A binder for this DndE family protein from Erysipelotrichales faces a largely helical surface on which acidic and basic side chains lie among nonpolar ones. Covering the nonpolar groups can pay for association, but a charge stripped of its water needs a partner in return. The binder here is a nanobody of 122 residues, numbered sequentially rather than by an antibody scheme. All structures and outcomes below come from computation, and none from measurement.

Target sequence: MVQRIKISNKATDYLDKMQNKLHLSSKAAILRICISLSLNDSTLLNGTFLYDNNNGFDISLDTLFGDYSVFFEGLIKNHYKKEMTDKEYVEQVIGHIERGIVILYGEFATTNTTHELIKRLVDDYR

Starting nanobody: QVQLQESGGGLVQAGGSLRLSCAASGRTDDTFLMGWFRQAPGKEREFVAAVNTSYGRTYNADSVKGRFTISRDNAKNTVSLQMNSLKPEDTAVYYCAALGYNGVSIEDVEYWGQGTQVTVSS

Here is the predicted structure of the unmutated complex.
Amino acid sequence: MVQRIKISNKATDYLDKMQNKLHLSSKAAILRICISLSLNDSTLLNGTFLYDNNNGFDISLDTLFGDYSVFFEGLIKNHYKKEMTDKEYVEQVIGHIERGIVILYGEFATTNTTHELIKRLVDDYR
Amino acid sequence: QVQLQESGGGLVQAGGSLRLSCAASGRTDDTFLMGWFRQAPGKEREFVAAVNTSYGRTYNADSVKGRFTISRDNAKNTVSLQMNSLKPEDTAVYYCAALGYNGVSIEDVEYWGQGTQVTVSS
Repeated sequence: MVQRIKISNKATDYLDKMQNKLHLSSKAAILRICISLSLNDSTLLNGTFLYDNNNGFDISLDTLFGDYSVFFEGLIKNHYKKEMTDKEYVEQVIGHIERGIVILYGEFATTNTTHELIKRLVDDYR
Repeated sequence: QVQLQESGGGLVQAGGSLRLSCAASGRTDDTFLMGWFRQAPGKEREFVAAVNTSYGRTYNADSVKGRFTISRDNAKNTVSLQMNSLKPEDTAVYYCAALGYNGVSIEDVEYWGQGTQVTVSS
């Protein structure tokens, strides 16, 4: 069975806006960046990001991660240093997307150019 | 649907400190970022600092890192900017700003305050 996820309407709006402004062809690539930014924060997800009645953008985990599935699974499981059920893993993926979109959109809103954004992300999120 | 009111501007000598506040009212649960921009005479409006309204992550322009600290009062939807080690080049009108969740372009700040003058004399 192919695992699928949905994100919130607010996250979908920000994803669409970022994709359009950055001229990126792949929502999946943007979402992978978002997950990476969220995992760079050592703080575990809180209730704000771990639940909800999500009605927005829908994507399969296979499409989201493509060839990077093992890498992201390893990063997420290592971040929490414990075993996860498949349900818990999916919840963490959604949560890291939701938090990562907030992080990336904040960086996006506070920079003037795509080049400036990329430089800030490289400098601040190694 | 979000109203922003700045306070705390004024005249201060170089090396001094000033604290700006911005109170948000209205549909404040729709805001994503709150923070500050400034505009010096003859220059474009520039980003100073911001804080995420639900997560608390802060963002600072390089020109003010280490001197300015943004903070949020979680009880009052109030954002403050503590400005230390002020320089004459910090002289500007400082605008409170909020970016909302509802249909707002990421290239546009949706909500602006009226601005408060900060003047740093040498």

Each step mutates the current lead and is compared with it. The first lead is the starting nanobody, for which the modelling finds no reliable way of sitting on the target.

## Step 1: D29S

The predicted outcome of D29S is a loss of binding. The mutation replaces a CDR1 carboxylate with a small neutral hydroxyl. Neither version docks reliably, so no contact explains the loss, and D29 stays.

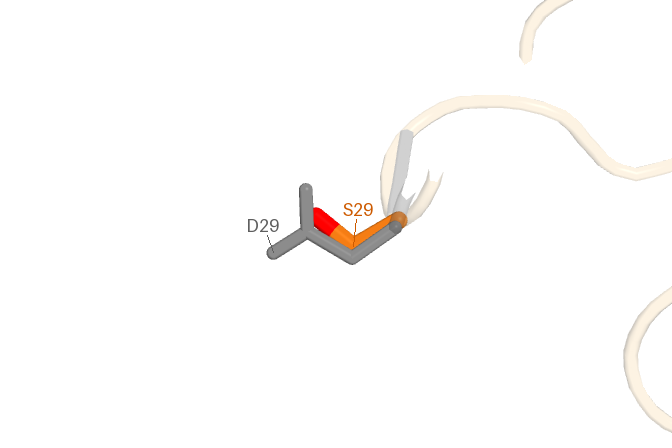
D29S, with the old binder laid onto the new pose and no target residue near enough to draw; in close-ups the old side chain is gray, the new one orange and target residues blue. Dashes in these pictures mark polar contacts in a single prediction; only those that persist from model to model count as bonds in the text.

## Step 2: F32H/R57Y/Y59I/E107R

Applied to this binder, F32H/R57Y/Y59I/E107R is predicted to be detrimental. It makes a CDR1 ring more polar, removes a charge and moves an aromatic ring in CDR2, and reverses a charge in CDR3. The placement remains uncertain, and no single mutation can be blamed. The set is dropped.

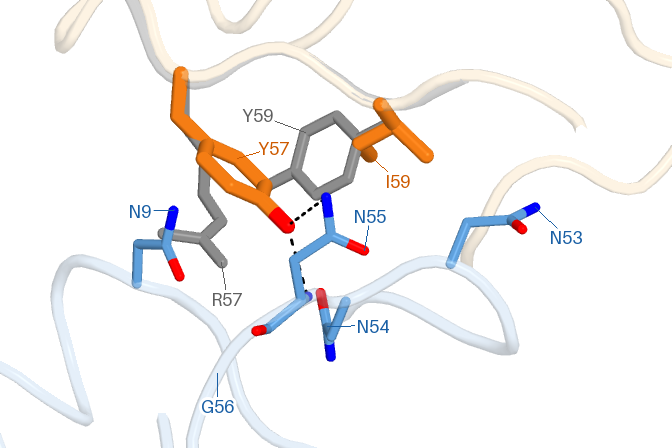
R57Y and Y59I near target N9 and N53 to G56, with the old binder laid onto the new pose.

## Step 3: Y55F/V104A/S105D/I106K

Relative to the current lead, Y55F/V104A/S105D/I106K seems to disfavor complex formation. CDR2 loses a hydroxyl, while CDR3 gives up nonpolar bulk and acquires charges. Those charges could be costly to bury, but there is no trustworthy complex in which to check. The lead is unchanged.

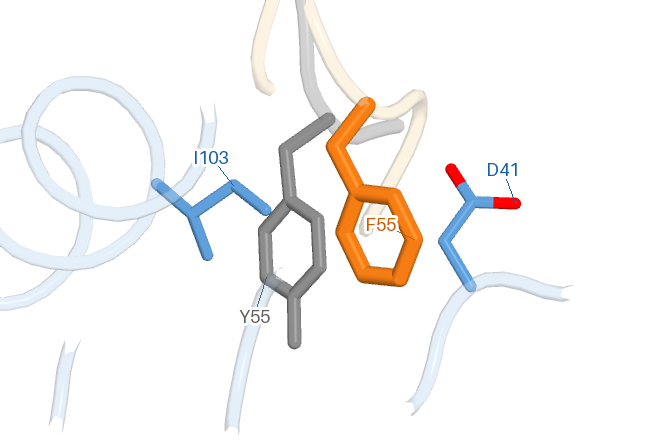
Y55F near target D41 and I103, with the old binder laid onto the new pose.

## Step 4: Y55H

Introduced into CDR2, Y55H gives a lower predicted affinity. Histidine offers a smaller, more polar ring than tyrosine. With the binding geometry still unresolved, the loss cannot be traced to either property, and Y55 is retained.

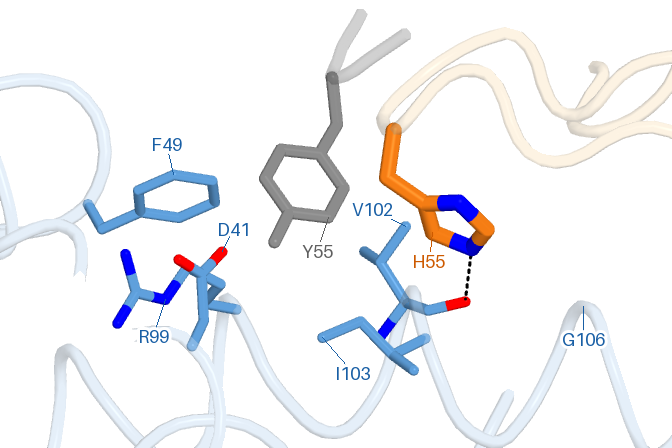
Y55H with target D41, F49, R99, V102, I103 and G106.

## Step 5: R57Y/G100K/G103N/E107N

The computed outcome of R57Y/G100K/G103N/E107N is weaker binding. Alongside the CDR2 change, CDR3 loses an acid and exchanges glycines for larger polar residues. Glycine allows backbone turns that other residues resist, so the loop may be strained, although no dependable model of the complex shows this. These mutations are discarded.

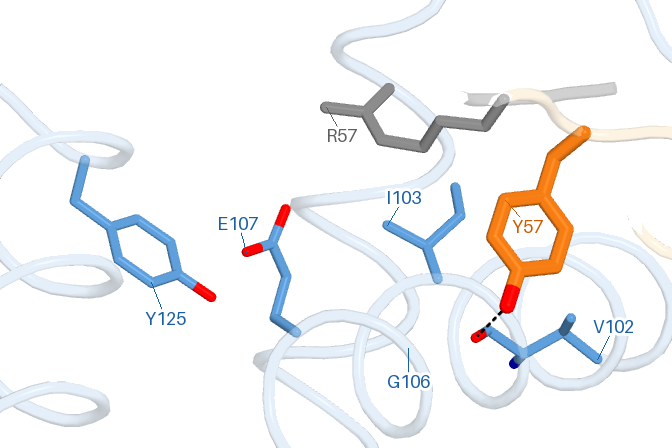
R57Y with target V102, I103, G106, E107 and Y125.

## Step 6: Y59D

In this binder, Y59D is predicted to harm binding. A broad aromatic side chain in CDR2 becomes a short, strongly hydrated acid. The nanobody again finds no settled position, leaving the cause open, and Y59 stays.

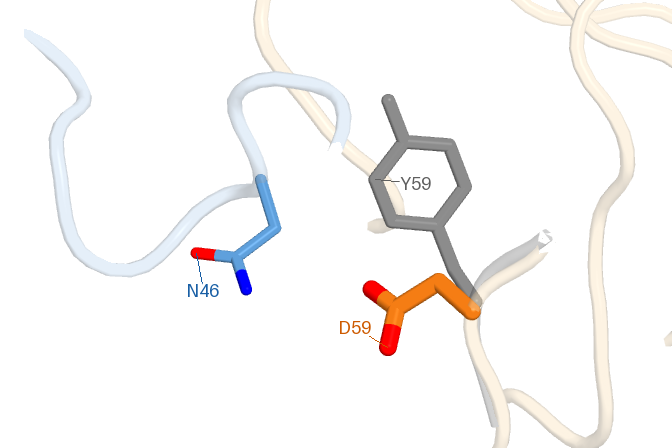
Y59D near target N46, with the old binder laid onto the new pose.

## Step 7: I106V

Compared with the current lead, I106V appears to disfavor the complex. It removes just one methylene group from CDR3. Neither design has contacts reliable enough to interpret, and the starting sequence remains the lead.

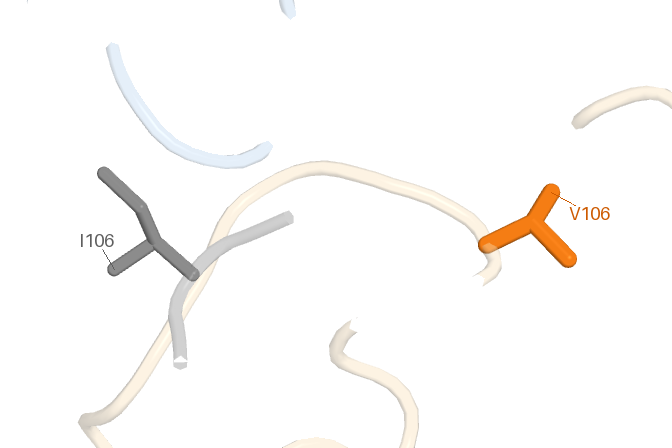
I106V, with the old binder laid onto the new pose and no target residue near enough to draw.

## Step 8: V109A

Introduced into CDR3, V109A gives a greatly improved predicted affinity. The nanobody now adopts a defined position on the target, yet its A109 makes no lasting contact there. The effect is presumably indirect: removing the branched side chain may let CDR3 take a shape that fits. V109A is carried forward.

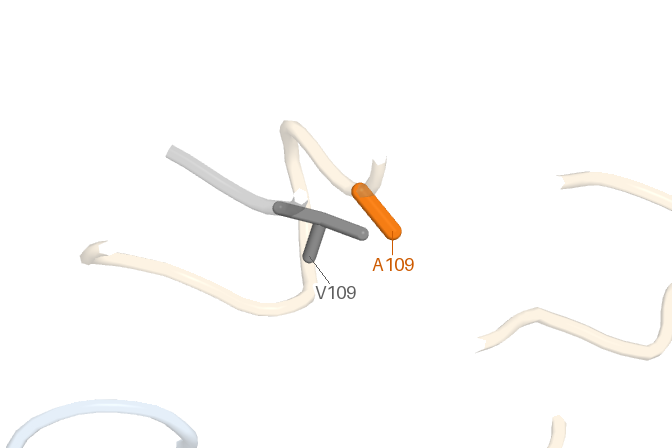
V109A, with no target residue close enough to be drawn.

## Step 9: N102W

The predicted outcome of N102W is a loss of binding. This CDR3 residue hydrogen-bonds to target K17 through its backbone, both before and after the mutation. The large indole adds no contact and may simply be awkward to accommodate, though the contacts do not establish that. N102 is kept.

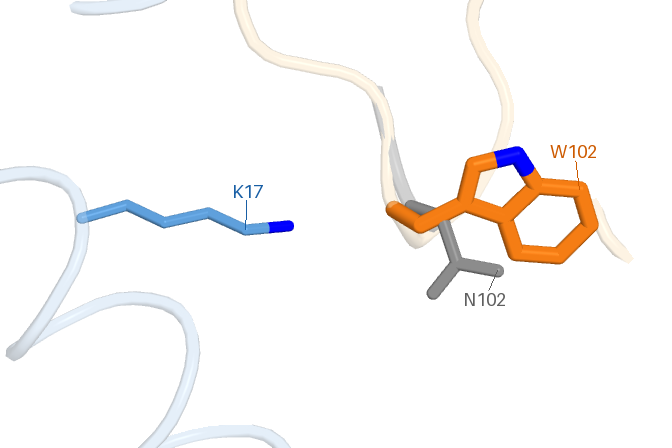
N102W beside target K17.

## Step 10: R57Y

Applied to the current lead, R57Y is predicted to be highly beneficial. In CDR2, R57 lies against target I103 and Y125 and hydrogen-bonds to the latter. Y57 instead hydrogen-bonds to target D41 and rests against R99 and I103. Tyrosine plausibly suits this spot because its ring covers nonpolar surface while its hydroxyl can satisfy an acid, without bringing a positive charge near target R99.

The neighbors adjust. Binder Y55 gives up its contacts with target D41 and I103, while binder F32 gains packing against target V102, and binder V104 against target K17. R57Y also appears in the losing sets of steps 2 and 5, with other mutations and without V109A, which shows how little a combination reveals about one member. It now joins the lead.

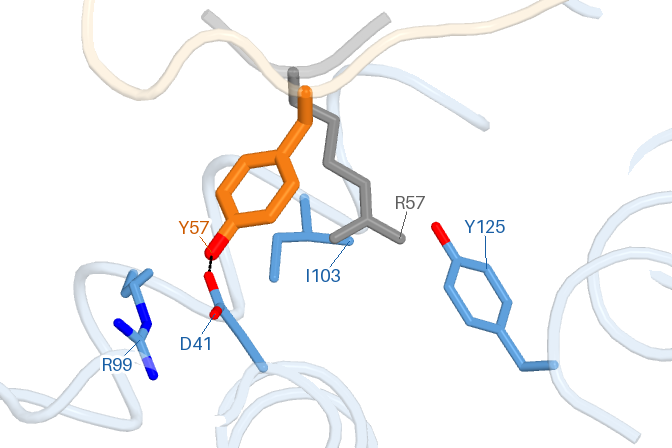
R57Y with target D41, R99, I103 and Y125.

## Step 11: N102S

Relative to the current lead, N102S seems to leave complex formation unaffected. Serine preserves the backbone hydrogen bond from CDR3 to target K17. Together with step 9, this suggests that the asparagine side chain is dispensable, although a bulky replacement carries a cost. The lead keeps N102.

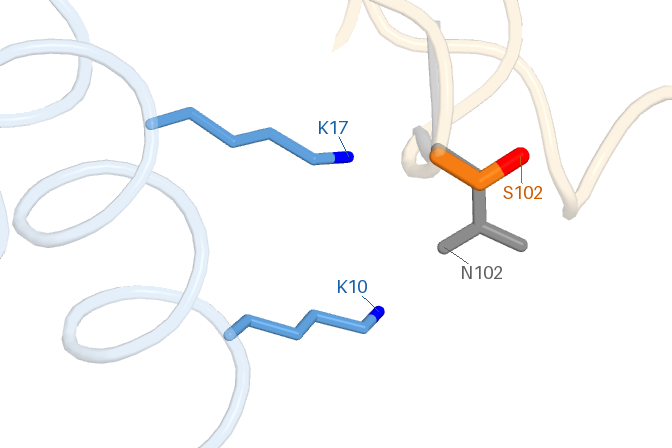
N102S with target K10 and K17.

## Step 12: E107A

Introduced into CDR3, E107A leaves the predicted affinity essentially conserved. Binder E107 only grazes target N112, and alanine has no persistent contact. A carboxylate with no charged partner on the target apparently contributes little. The mutation is not adopted at this step.

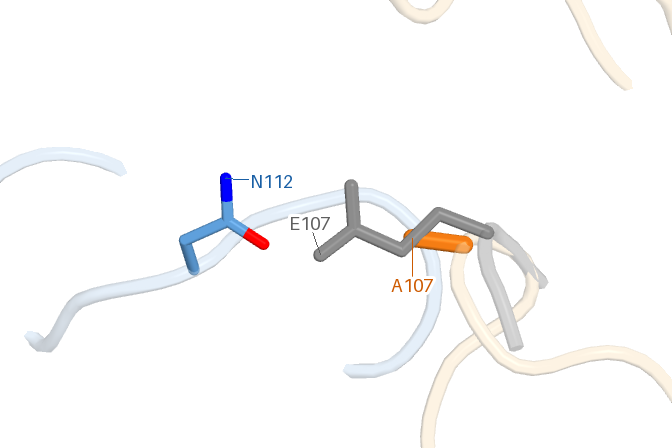
E107A beside target N112.

## Step 13: L33V/Y57I/N102R/V104L

The computed outcome of L33V/Y57I/N102R/V104L is a large loss of binding. The variant no longer docks reliably. Isoleucine at CDR2 position 57 cannot reproduce the hydrogen bond to target D41. In CDR3, R102 puts a positive charge where the lead meets target K17, and L104 enlarges a valine that fits against target K17 and F108. L33 in CDR1 has only glancing contacts to lose. Any of these changes could contribute, and the set is rejected.

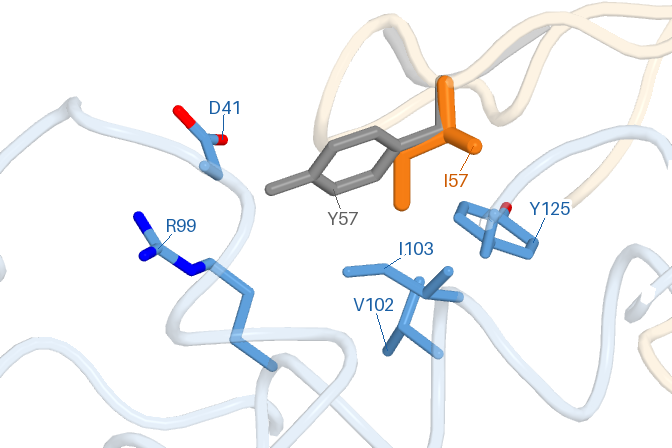
Y57I with target D41, R99, V102, I103 and Y125, the variant laid onto the earlier design's pose.

## Step 14: N52T/Y101E/N102D/E107A

Applied to this binder, N52T/Y101E/N102D/E107A is predicted to be beneficial. In CDR2, N52 only brushes target V102, whereas T52, with its methyl-bearing branch, packs against it. In CDR3, Y101 lies against target K10, and E101 turns that contact into a salt bridge while keeping the backbone hydrogen bond to target Y14.

Binder D102 likewise keeps its backbone bond to target K17, but brings a negative charge close to target D13, a possible penalty. Binder A107 remains at the fringe near target N112, consistent with step 12. The salt bridge and closer packing are plausible sources of the gain, but neither is tested alone. All four mutations enter the lead.

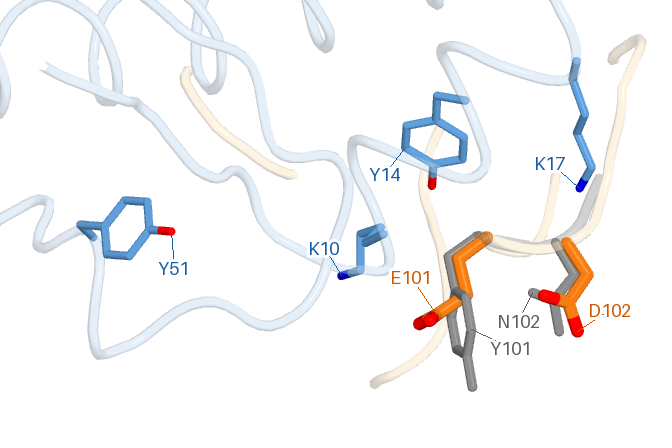
Y101E and N102D with target K10, Y14, K17 and Y51.

## Step 15: F32Y/A50W/Y57R/A107S

Relative to the current lead, F32Y/A50W/Y57R/A107S seems to disfavor complex formation strongly. The defined binding geometry is lost. F32 in CDR1 nestles among target Y14, V102, Y105 and G106, where an added hydroxyl may lack room or a partner. A50W puts a large ring at a CDR2 position already skimming target T110, and A107S alters a peripheral one.

Y57R reverses step 10, removing a tyrosine that in this lead hydrogen-bonds to both D41 and R99 of the target. That makes it a likely contributor, though not necessarily the only one. The lead stands.

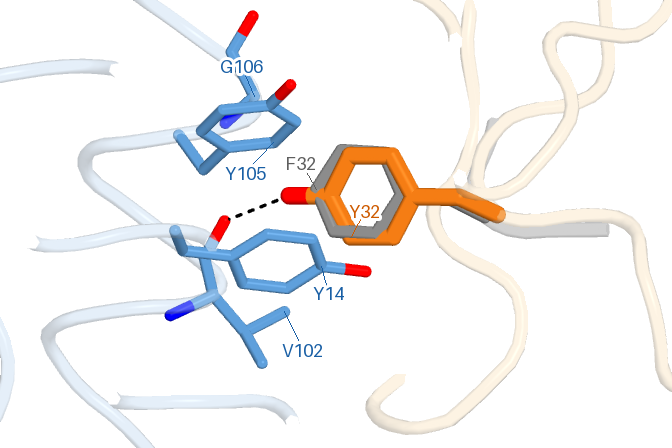
F32Y with target Y14, V102, Y105 and G106.

## Step 16: Y57N/E101F/V104E/I106F

Introduced together, Y57N/E101F/V104E/I106F gives a compromised predicted affinity. In CDR2, the shorter N57 still touches target I103 but loses D41 and R99. In CDR3, F101 trades the salt bridge to target K10 for packing, and E104 loses target F108 without forming a salt bridge to K17. F106 preserves the backbone bond to target A109 and the packing against T110. The loss probably reflects the forfeited contacts, in unknown proportions, and the set is not kept.

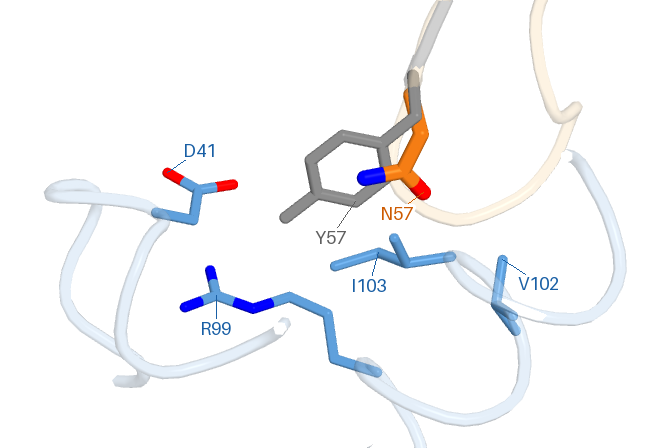
Y57N with target D41, R99, V102 and I103.

## Step 17: L99V

The predicted outcome of L99V is weaker binding. L99 in CDR3 lightly touches target A109, and the shorter valine makes no steady contact. The unfavorable approach of binder D102 to target D13 also disappears, yet the design fares worse. Leucine may help support the loop, since so light a contact hardly explains the result. L99 stays.

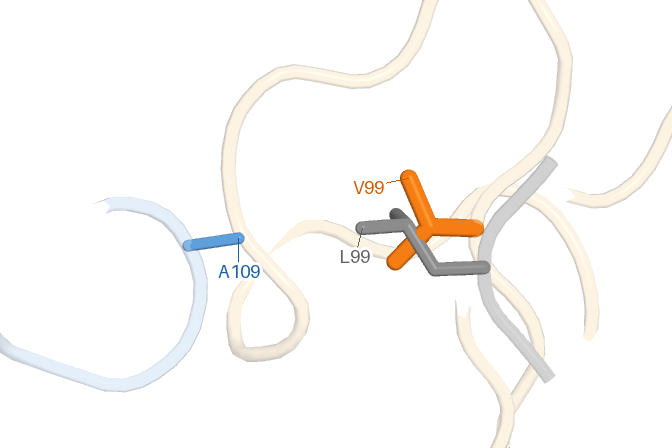
L99V beside target A109.

## What the target asks of a binder

The best design is the lead from step 14, carrying N52T/R57Y/Y101E/N102D/E107A/V109A. It has a confidently modelled interface and is predicted to bind far better than the starting nanobody.

Final sequence: QVQLQESGGGLVQAGGSLRLSCAASGRTDDTFLMGWFRQAPGKEREFVAAVTTSYGYTYNADSVKGRFTISRDNAKNTVSLQMNSLKPEDTAVYYCAALGEDGVSIADAEYWGQGTQVTVSS

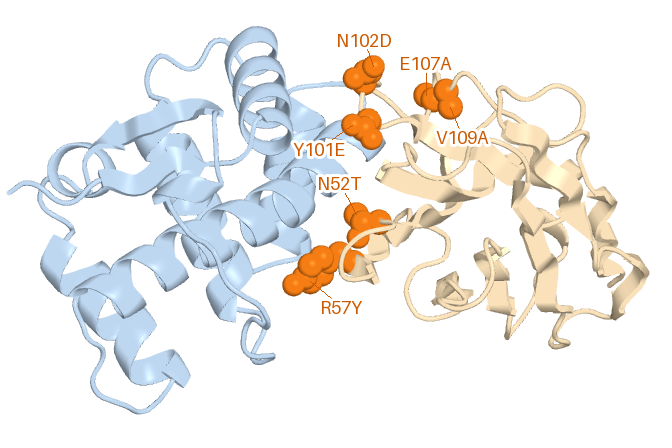
The final complex, with the target pale blue, the binder pale orange and side chains that differ from the start shown as orange spheres.

The predictions favor aromatic and nonpolar side chains over the target helix running from R99 to T110. The clearest case is tyrosine at binder position 57, covering target I103 and hydrogen-bonding to D41 and R99. Binder F32, T52 and Y55 gather around target V102, while binder Y59 bonds to the backbone of target I103 and joins framework F47 against target T110.

In CDR3, the predictions favor alanine over valine at 109 and leucine over valine at 99, probably for loop shape. Binder residues 101, 102, 103 and 106 make backbone hydrogen bonds to target Y14, K17, Y105 and A109, respectively, and binder V104 supplies a compact nonpolar contact with target F108. Charges find partners around this core: binder E101 with target K10, and framework D62 and K65 with target K119 and D124, though their individual worth is untested. Binder position 107 accepts either glutamate or alanine.

The predictions argue against tryptophan at binder position 102 and against giving up Y57. Less certainly, because the evidence comes from combinations, they discourage crowding the surroundings of binder F32 and A50 or replacing binder V104 with a larger or charged residue.